# A nanobody against a Burkholderiales universal stress protein

The surface covered by the binder took in the side of a pair of helices, where hydrocarbon and aromatic side chains lay among charged ones, and the loop leading into the target's C-terminal tail. The target was a universal stress protein from Burkholderiales, and the binder was a 121-residue nanobody. All structures were computed rather than measured, and every verdict on binding was a prediction drawn from a modeled interface.

Target sequence: MFTKIMIPTDGSVLGDIAAAEGIRTAAKLGAEVFFIHVAREYEKSGLGKSISKADYEAAVKVAGEKILHPLELFASEMGVKHKSILGIANHIALAIVREAREYGCDMIFIGSNGCAGWDHVLMGSVSNKVLASAEIPVLVYRLREDELPDDSPNYHESAVFVFPPA

Starting nanobody: QVQLVESGGGLVQAGGSLRLSCAASGYTYPPYYMGWFRQAPGKEREGVAAMNIILNRTLYADSVKGRFTISRDKGKNTVYLQMDSLKPEDTATYYCAAITVPEGGILKIHWGQGTQVTVSS

Predicted complex (target, then binder):
Amino acid sequence: MFTKIMIPTDGSVLGDIAAAEGIRTAAKLGAEVFFIHVAREYEKSGLGKSISKADYEAAVKVAGEKILHPLELFASEMGVKHKSILGIANHIALAIVREAREYGCDMIFIGSNGCAGWDHVLMGSVSNKVLASAEIPVLVYRLREDELPDDSPNYHESAVFVFPPA
Amino acid sequence: QVQLVESGGGLVQAGGSLRLSCAASGYTYPPYYMGWFRQAPGKEREGVAAMNIILNRTLYADSVKGRFTISRDKGKNTVYLQMDSLKPEDTATYYCAAITVPEGGILKIHWGQGTQVTVSS
Repeated sequence: MFTKIMIPTDGSVLGDIAAAEGIRTAAKLGAEVFFIHVAREYEKSGLGKSISKADYEAAVKVAGEKILHPLELFASEMGVKHKSILGIANHIALAIVREAREYGCDMIFIGSNGCAGWDHVLMGSVSNKVLASAEIPVLVYRLREDELPDDSPNYHESAVFVFPPA
Repeated sequence: QVQLVESGGGLVQAGGSLRLSCAASGYTYPPYYMGWFRQAPGKEREGVAAMNIILNRTLYADSVKGRFTISRDKGKNTVYLQMDSLKPEDTATYYCAAITVPEGGILKIHWGQGTQVTVSS
């Protein structure tokens, strides 16, 4: 019986929907939730400007707290015991699996969609890698868009929000 | 059927402000997100701002950050878009959208009829 559920999140629209459903599932099971957000490690040239590792990590912490905080509030409203984990790693899926083991989680509840916002992203490489490496049950929460009729001219939206890159 | 009722569009001079509103009704499942898209002539429809109704998380296009603010009425499925410091480039038809997720995880997007926003020089 599942009692400790890890919920990875990236703050995307689809990721938030999956995370909210994970919280509701935990409430029905009487399970505790462990939220995790993993940011990539510092890369001197990868940000397009010269910032220190310390400044980068401070910014990642602030951004990660903004991603996690609304989930914490919703879990509290649902009466779900919870803890949040902010990680920094280049191998996001391995970090998720490692933290799930460290906290004694018996399930990982993860959305199937990628983290590049609400655009047409390939099925998430993180969720595939978690499936391949996890030693505990993984529940993959899938969201599908409605299909458009073949004769719908100029309907370009894939039923998601499109945001320009930073 | 889900119905989205928009209001607040109009003509305004550059630097001015408008407030759009959108009320959702007729749903079996409350929306997860409500938000605004816009489409200028000859351009693709683009997202402007969205709000997760459950989590209260907000999202903004980079072009409107700091100028536009999305908000909601507590206890209602009504969202507002406060548009400040308007520029001629903001001229577009603005569409309200709502995302519902019925049981089974099939995402549905519902669209309003659109309201015209025109920003003159």

Numbering ran sequentially along each chain, with no antibody scheme. A script chose the replacements, all in the binder, and each variant was built on and compared with the best design so far, the incumbent.

## p.Ile99Leu

Binder Ile99, in CDR3, lay against target Phe161. Against the starting design, the p.Ile99Leu variant won on predicted affinity and became the incumbent.

Leucine only grazed target Val13, Ile17 and Val160. Binder Arg57, Leu107 and Ile109 gained contacts with target Pro70, Arg144 and Ser158, respectively, while target Asp16 lost its hydrogen bond from Tyr33 and its packing with Arg57. The benefit may have come from this wider resettling.

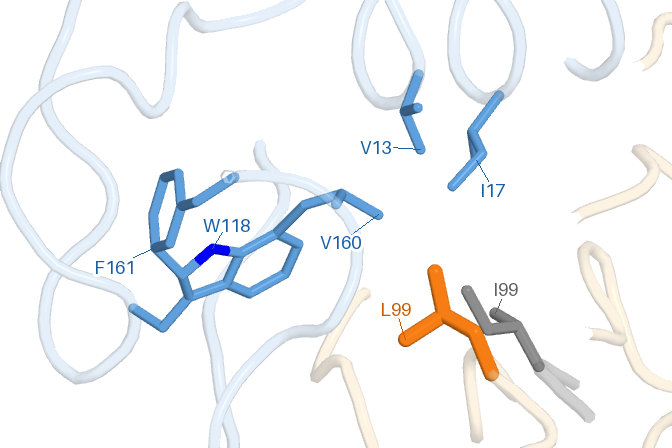
Close-up of p.Ile99Leu near target Val13, Ile17, Val160 and Phe161, with the old side chain gray, the new one orange and target residues blue. Dashes in these pictures mark polar contacts in a single prediction; the description keeps to bonds found in a majority of the models.

## p.Leu55Ile

In CDR2, binder Leu55 rested on target Asp16, Pro70, Leu71 and Phe74. According to the prediction, the p.Leu55Ile variant bound better than the incumbent, and it was carried forward.

Isoleucine kept the same partners. Binder Tyr33 gained a hydrogen bond to the target's Val13 backbone and Arg57 regained packing with Asp16, though Ile109 left target Ser158. Branching nearer the backbone perhaps fitted this largely hydrophobic patch better.

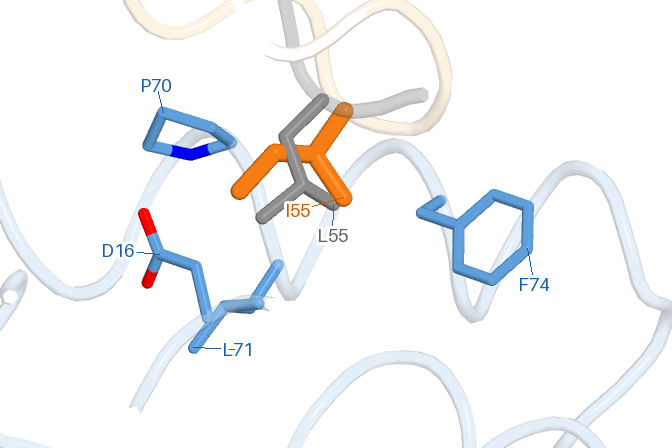
The p.Leu55Ile replacement beside target Asp16, Pro70, Leu71 and Phe74.

## p.Tyr33Asn

Binder Tyr33, in CDR1, touched target Val13, Ile17 and Phe161 and hydrogen-bonded to the Val13 backbone. The binder with p.Tyr33Asn was a far weaker predicted hit than the incumbent and was dropped.

No reliable binding arrangement emerged. Short, polar asparagine probably could neither cover the nonpolar surface nor reach the backbone.

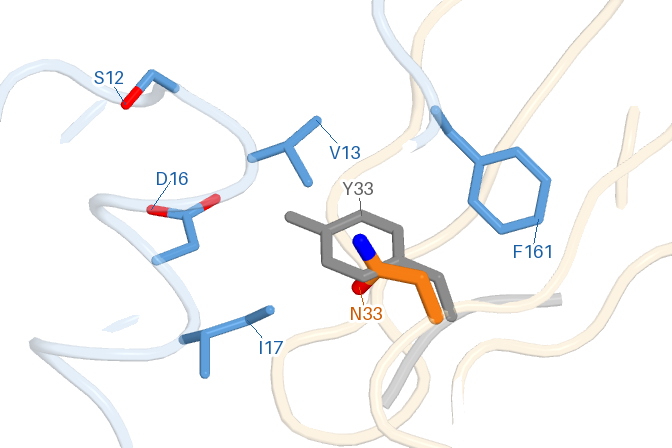
The p.Tyr33Asn variant overlaid on the incumbent's pose, near target Val13, Ile17 and Phe161.

## p.Ile106Val

Binder Ile106, in CDR3, leaned on target Arg144 and Asp146. The p.Ile106Val variant roughly tied with the incumbent on predicted affinity, so isoleucine stayed.

Valine kept both contacts, and the binder's Gly104 backbone gained a hydrogen bond to Arg144. Isoleucine's extra carbon apparently added little against these charged residues.

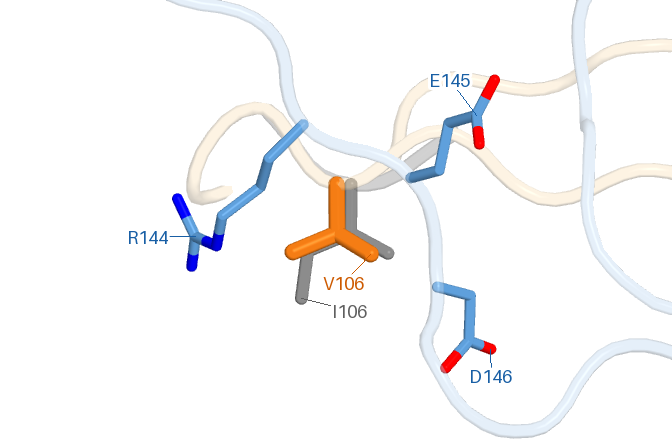
The p.Ile106Val replacement beside target Arg144, Glu145 and Asp146.

## p.Pro30Glu/p.Asn56Gly/p.Leu107Ile

Binder Pro30 (CDR1) and Asn56 (CDR2) had no lasting target contacts. Leu107 (CDR3) touched target Leu14, Leu143, Arg144 and Glu145, and made backbone-to-backbone hydrogen bonds with Arg144 and Asp146. The prediction had this variant binding better than the incumbent, and all three replacements were kept.

Glu30 and Gly56 also lacked steady partners, while Ile107 retained everything except Leu14. Binder Val101 reached target Leu143, but Tyr32 lost a hydrogen bond to target Arg24 and Arg57 its packing with Asp16. The contacts did not explain the gain, and no single replacement could be credited.

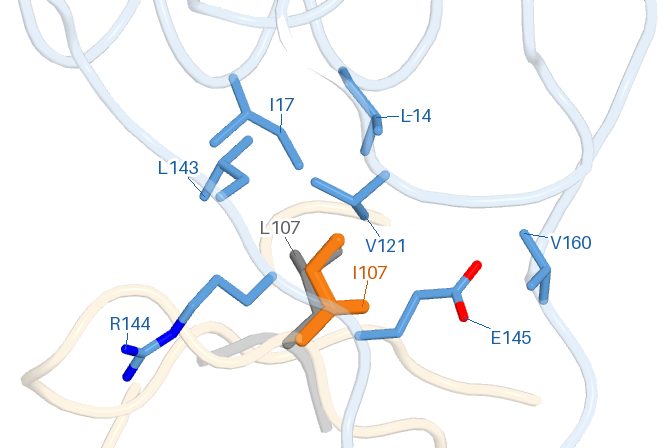
The p.Leu107Ile replacement among target Leu14, Leu143, Arg144 and Glu145.

## p.Ala50Val/p.Arg57Pro/p.Ile107Tyr

In CDR2, binder Ala50 touched target Phe163, while Arg57 formed a salt bridge with target Asp16, hydrogen-bonded to the Lys66 and Ile67 backbone, and lay against Ile67 and Pro70. Binder Ile107 held the target's Leu143–Asp146 stretch. This binder was predicted to be a much weaker hit than the incumbent and was discarded.

The model could not place it with confidence. Proline could supply neither arginine's charge nor its hydrogen bonds, but the bulkier residues at 50 and 107 may also have interfered.

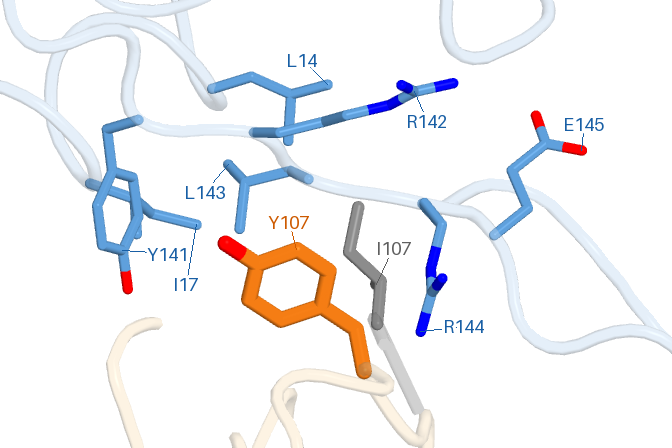
The p.Ile107Tyr replacement overlaid on the incumbent's pose, near target Leu14, Leu143, Arg144 and Glu145.

## p.Pro31Ile

Binder Pro31, in CDR1, had no consistent partner on the target. Against the incumbent, the p.Pro31Ile variant won on predicted affinity and took its place.

Isoleucine made no steady contact either. Binder Arg57 packed against target Asp16 again, and Glu30 came near the similarly charged target Glu21, normally an unfavorable pairing. Removing proline may have let CDR1 settle differently, though the contacts gave no clear reason.

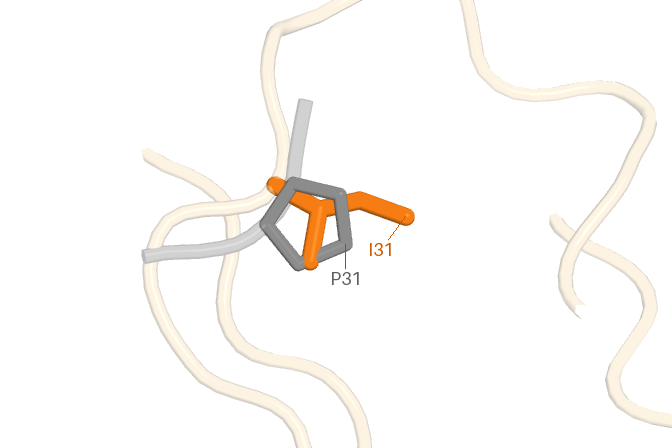
The p.Pro31Ile replacement, with no target residue close enough to be drawn.

## p.Tyr33Thr/p.Arg57Ile/p.Leu99Met

Binder Tyr33 bridged target Val13, Ile17 and Phe161, Arg57 engaged target Asp16 and the Lys66–Ile67 backbone, and Leu99 by now rested on target Ile17 and Phe161. According to the prediction, this variant bound far worse than the incumbent, which remained.

No dependable pose was found. Losing an aromatic ring and a salt bridge together was a plausible cause, but the three effects could not be separated.

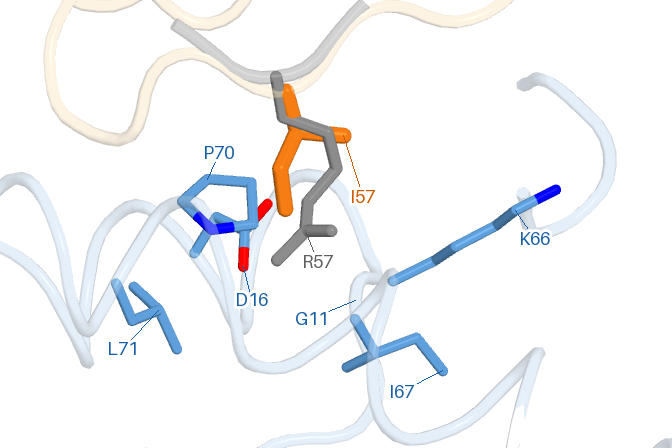
The p.Arg57Ile replacement overlaid on the incumbent's pose, near target Asp16, Lys66, Ile67 and Pro70.

## p.Tyr33Arg

Binder Tyr33 covered target Val13, Ile17 and Phe161 and bonded to the Val13 backbone. The binder with p.Tyr33Arg was a weaker predicted hit than the incumbent and was set aside.

Arginine retained only the packing against Val13 and formed no salt bridge with nearby target Asp16. A flexible, charged chain seemed a poor substitute for a flat ring on this hydrophobic surface.

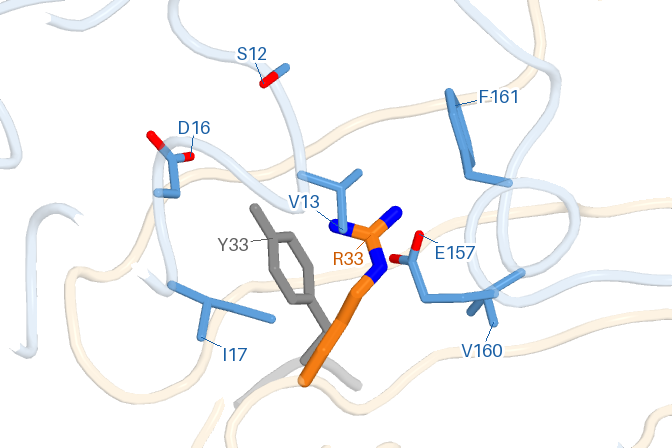
The p.Tyr33Arg replacement near target Val13, Asp16, Ile17 and Phe161.

## p.Ile109Met

Binder Ile109, in CDR3, touched target Phe161. On predicted affinity, the p.Ile109Met variant about tied with the incumbent and was not adopted.

Methionine kept Phe161 and also reached target Ala159. That added contact with the tail apparently counted for little.

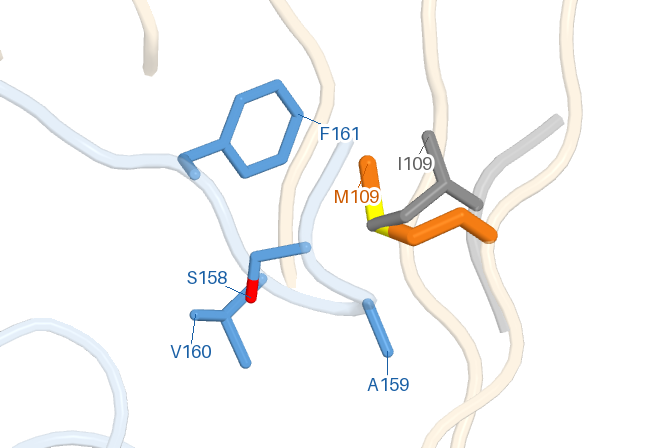
The p.Ile109Met replacement beside target Ala159 and Phe161.

## p.Tyr33Phe

Binder Tyr33 combined packing on target Val13, Ile17 and Phe161 with a hydrogen bond to the Val13 backbone. The p.Tyr33Phe variant was predicted to bind worse than the incumbent, so tyrosine stayed.

Phenylalanine preserved the packing but lost the hydrogen bond. Since the two residues differ only by a hydroxyl, this suggested that the bond mattered in addition to the ring.

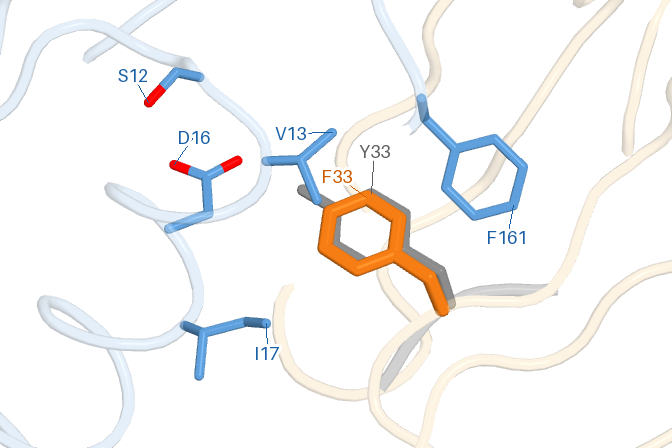
The p.Tyr33Phe replacement near target Val13, Ile17 and Phe161.

## p.Arg57Leu

Binder Arg57 paired with target Asp16, bonded to the Lys66 and Ile67 backbone, and lay along Ile67 and Pro70. With p.Arg57Leu, the binder was a far weaker predicted hit than the incumbent and was rejected.

This replacement alone left the model without a credible complex. Leucine offered hydrocarbon for packing, but presumably left the target's carboxylate and backbone oxygens without a partner.

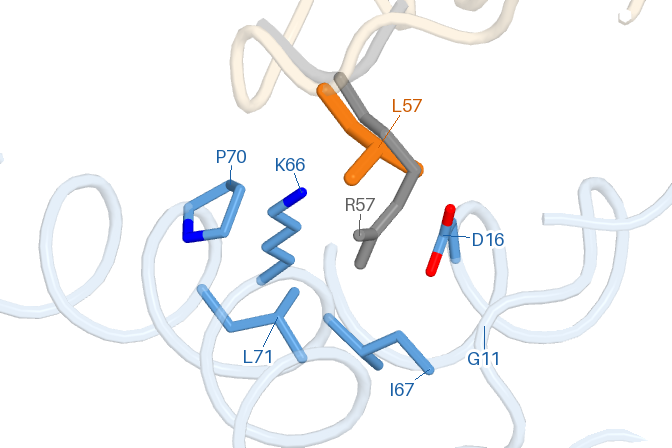
The p.Arg57Leu variant overlaid on the incumbent's pose, near target Asp16, Lys66, Ile67 and Pro70.

## p.Glu30Gly/p.Ile106Tyr/p.Ile107Leu

In the incumbent, binder Glu30 sat near target Glu21 and formed a salt bridge with Arg24. Binder Ile106 touched target Asp146, while Ile107 touched target Leu14, Leu143 and Arg144 and bonded to the Arg144 backbone. This variant lost to the incumbent on predicted affinity and went no further.

Gly30 had no steady contact, and Tyr106 shifted to Arg144, packing and hydrogen-bonding there. Leu107 traded Leu143 for target Glu145 and added a backbone bond to Asp146. The lost salt bridge or Leu143 contact may have outweighed the new bonds, but neither was tested alone.

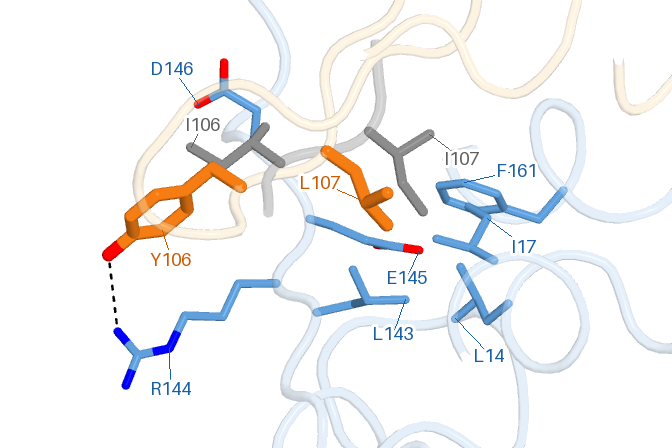
The p.Ile106Tyr/p.Ile107Leu replacements near target Leu14, Leu143, Arg144, Glu145 and Asp146.

## p.Ile106Val

This replacement came up again, now with binder Ile106 touching only target Asp146. According to the prediction, the variant bound much like the incumbent, which was retained.

Valine preserved the contact, again suggesting that a slightly smaller side chain sufficed here.

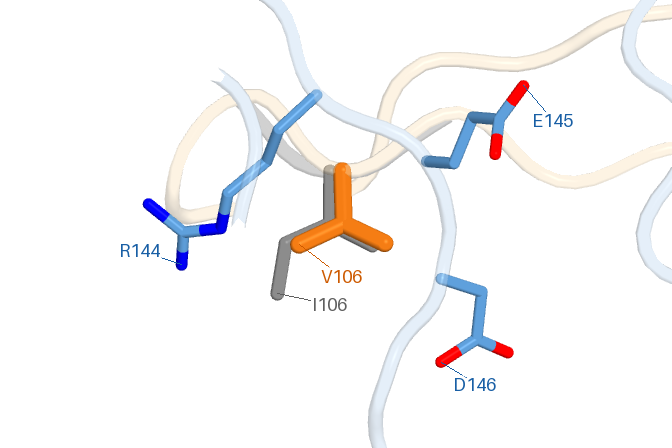
The p.Ile106Val replacement near target Arg144, Glu145 and Asp146.

## p.Ile55Leu/p.Arg57Phe/p.Leu99Trp

Binder Ile55 sat on target Asp16, Pro70, Leu71 and Phe74, Arg57 held target Asp16 and the Lys66–Ile67 backbone, and Leu99 met target Ile17 and Phe161. This binder was a much weaker predicted hit than the incumbent and was abandoned.

Its position on the target was unresolved. Losing arginine could have been enough, judging from p.Arg57Leu, though tryptophan might also have crowded the interface.

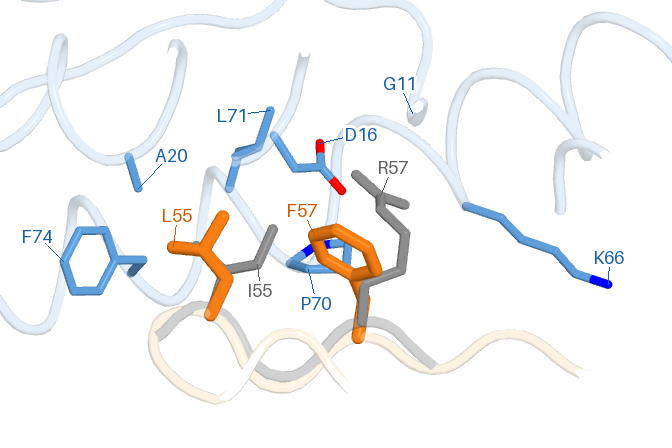
The p.Ile55Leu/p.Arg57Phe replacements overlaid on the incumbent's pose, near target Asp16, Pro70, Leu71 and Phe74.

## p.Ile109Thr

Binder Ile109 lay against target Phe161. Against the incumbent, the p.Ile109Thr variant roughly tied on predicted affinity, and isoleucine was kept.

Threonine only brushed target Val160 and Phe161, and binder Gly104 lost its backbone hydrogen bond to target Arg144. Together with the methionine result, this suggested that little depended on packing at position 109.

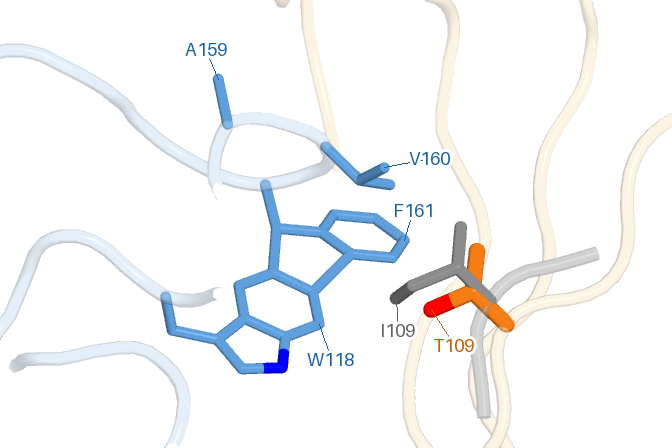
The p.Ile109Thr replacement beside target Val160 and Phe161.

## p.Arg57Met

Binder Arg57 made its salt bridge to target Asp16, bonded to the Lys66 and Ile67 backbone, and touched Ile67 and Pro70. The prediction had the p.Arg57Met variant binding far worse than the incumbent, and it was dropped.

No trustworthy pose resulted. Methionine is long and flexible like arginine, so the outcome pointed to a need for the charged, hydrogen-bonding guanidinium tip.

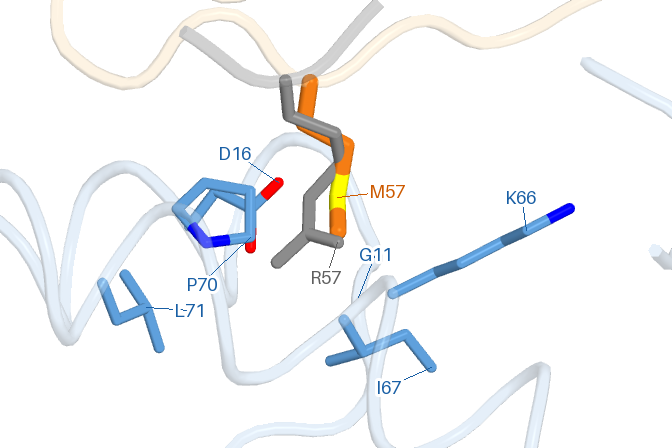
The p.Arg57Met variant overlaid on the incumbent's pose, near target Asp16, Lys66, Ile67 and Pro70.

## The final design

The best design carried p.Pro30Glu/p.Pro31Ile/p.Leu55Ile/p.Asn56Gly/p.Ile99Leu/p.Leu107Ile. It was predicted to bind far better than the starting nanobody, and its interface was modeled with confidence.

Final sequence: QVQLVESGGGLVQAGGSLRLSCAASGYTYEIYYMGWFRQAPGKEREGVAAMNIIIGRTLYADSVKGRFTISRDKGKNTVYLQMDSLKPEDTATYYCAALTVPEGGIIKIHWGQGTQVTVSS

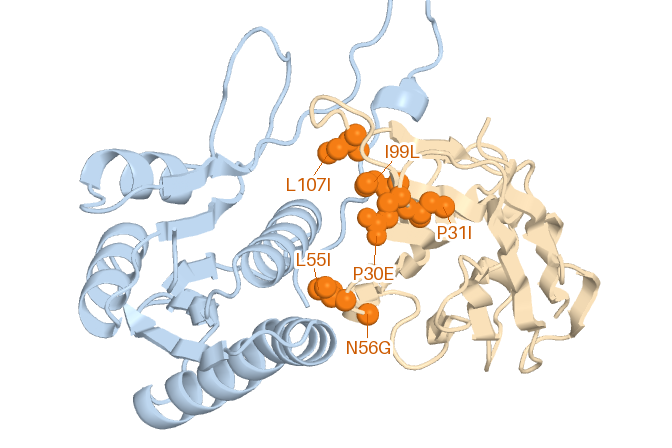
The final complex, with the target pale blue, the binder pale orange and side chains that differ from the start as orange spheres.

## What the target wanted from a binder

The predictions most clearly favored arginine at binder position 57, serving target Asp16 and the Lys66–Ile67 backbone, and tyrosine at 33, covering target Val13, Ile17 and Phe161 while bonding to the Val13 backbone. Uncharged replacements at 57 were the clearest thing to avoid, and smaller, charged or hydroxyl-free residues at 33 all fared worse.

Around these anchors, the models favored isoleucine at binder 55, against target Pro70, Leu71 and Phe74, and leucine at 99, against target Ile17 and Phe161. Proline at 31 was better replaced by isoleucine, despite the lack of direct contact.

The favored design also paired its CDR3 backbone with target Arg144, set Ile107 against target Leu14 and Leu143, and formed salt bridges from binder Glu30, Lys74 and Lys108 to target Arg24, Glu77 and Asp146, respectively, though none of these was tested in isolation. Binder positions 106 and 109 tolerated modest changes without predicted gain, and extra contacts alone did not reliably improve a design.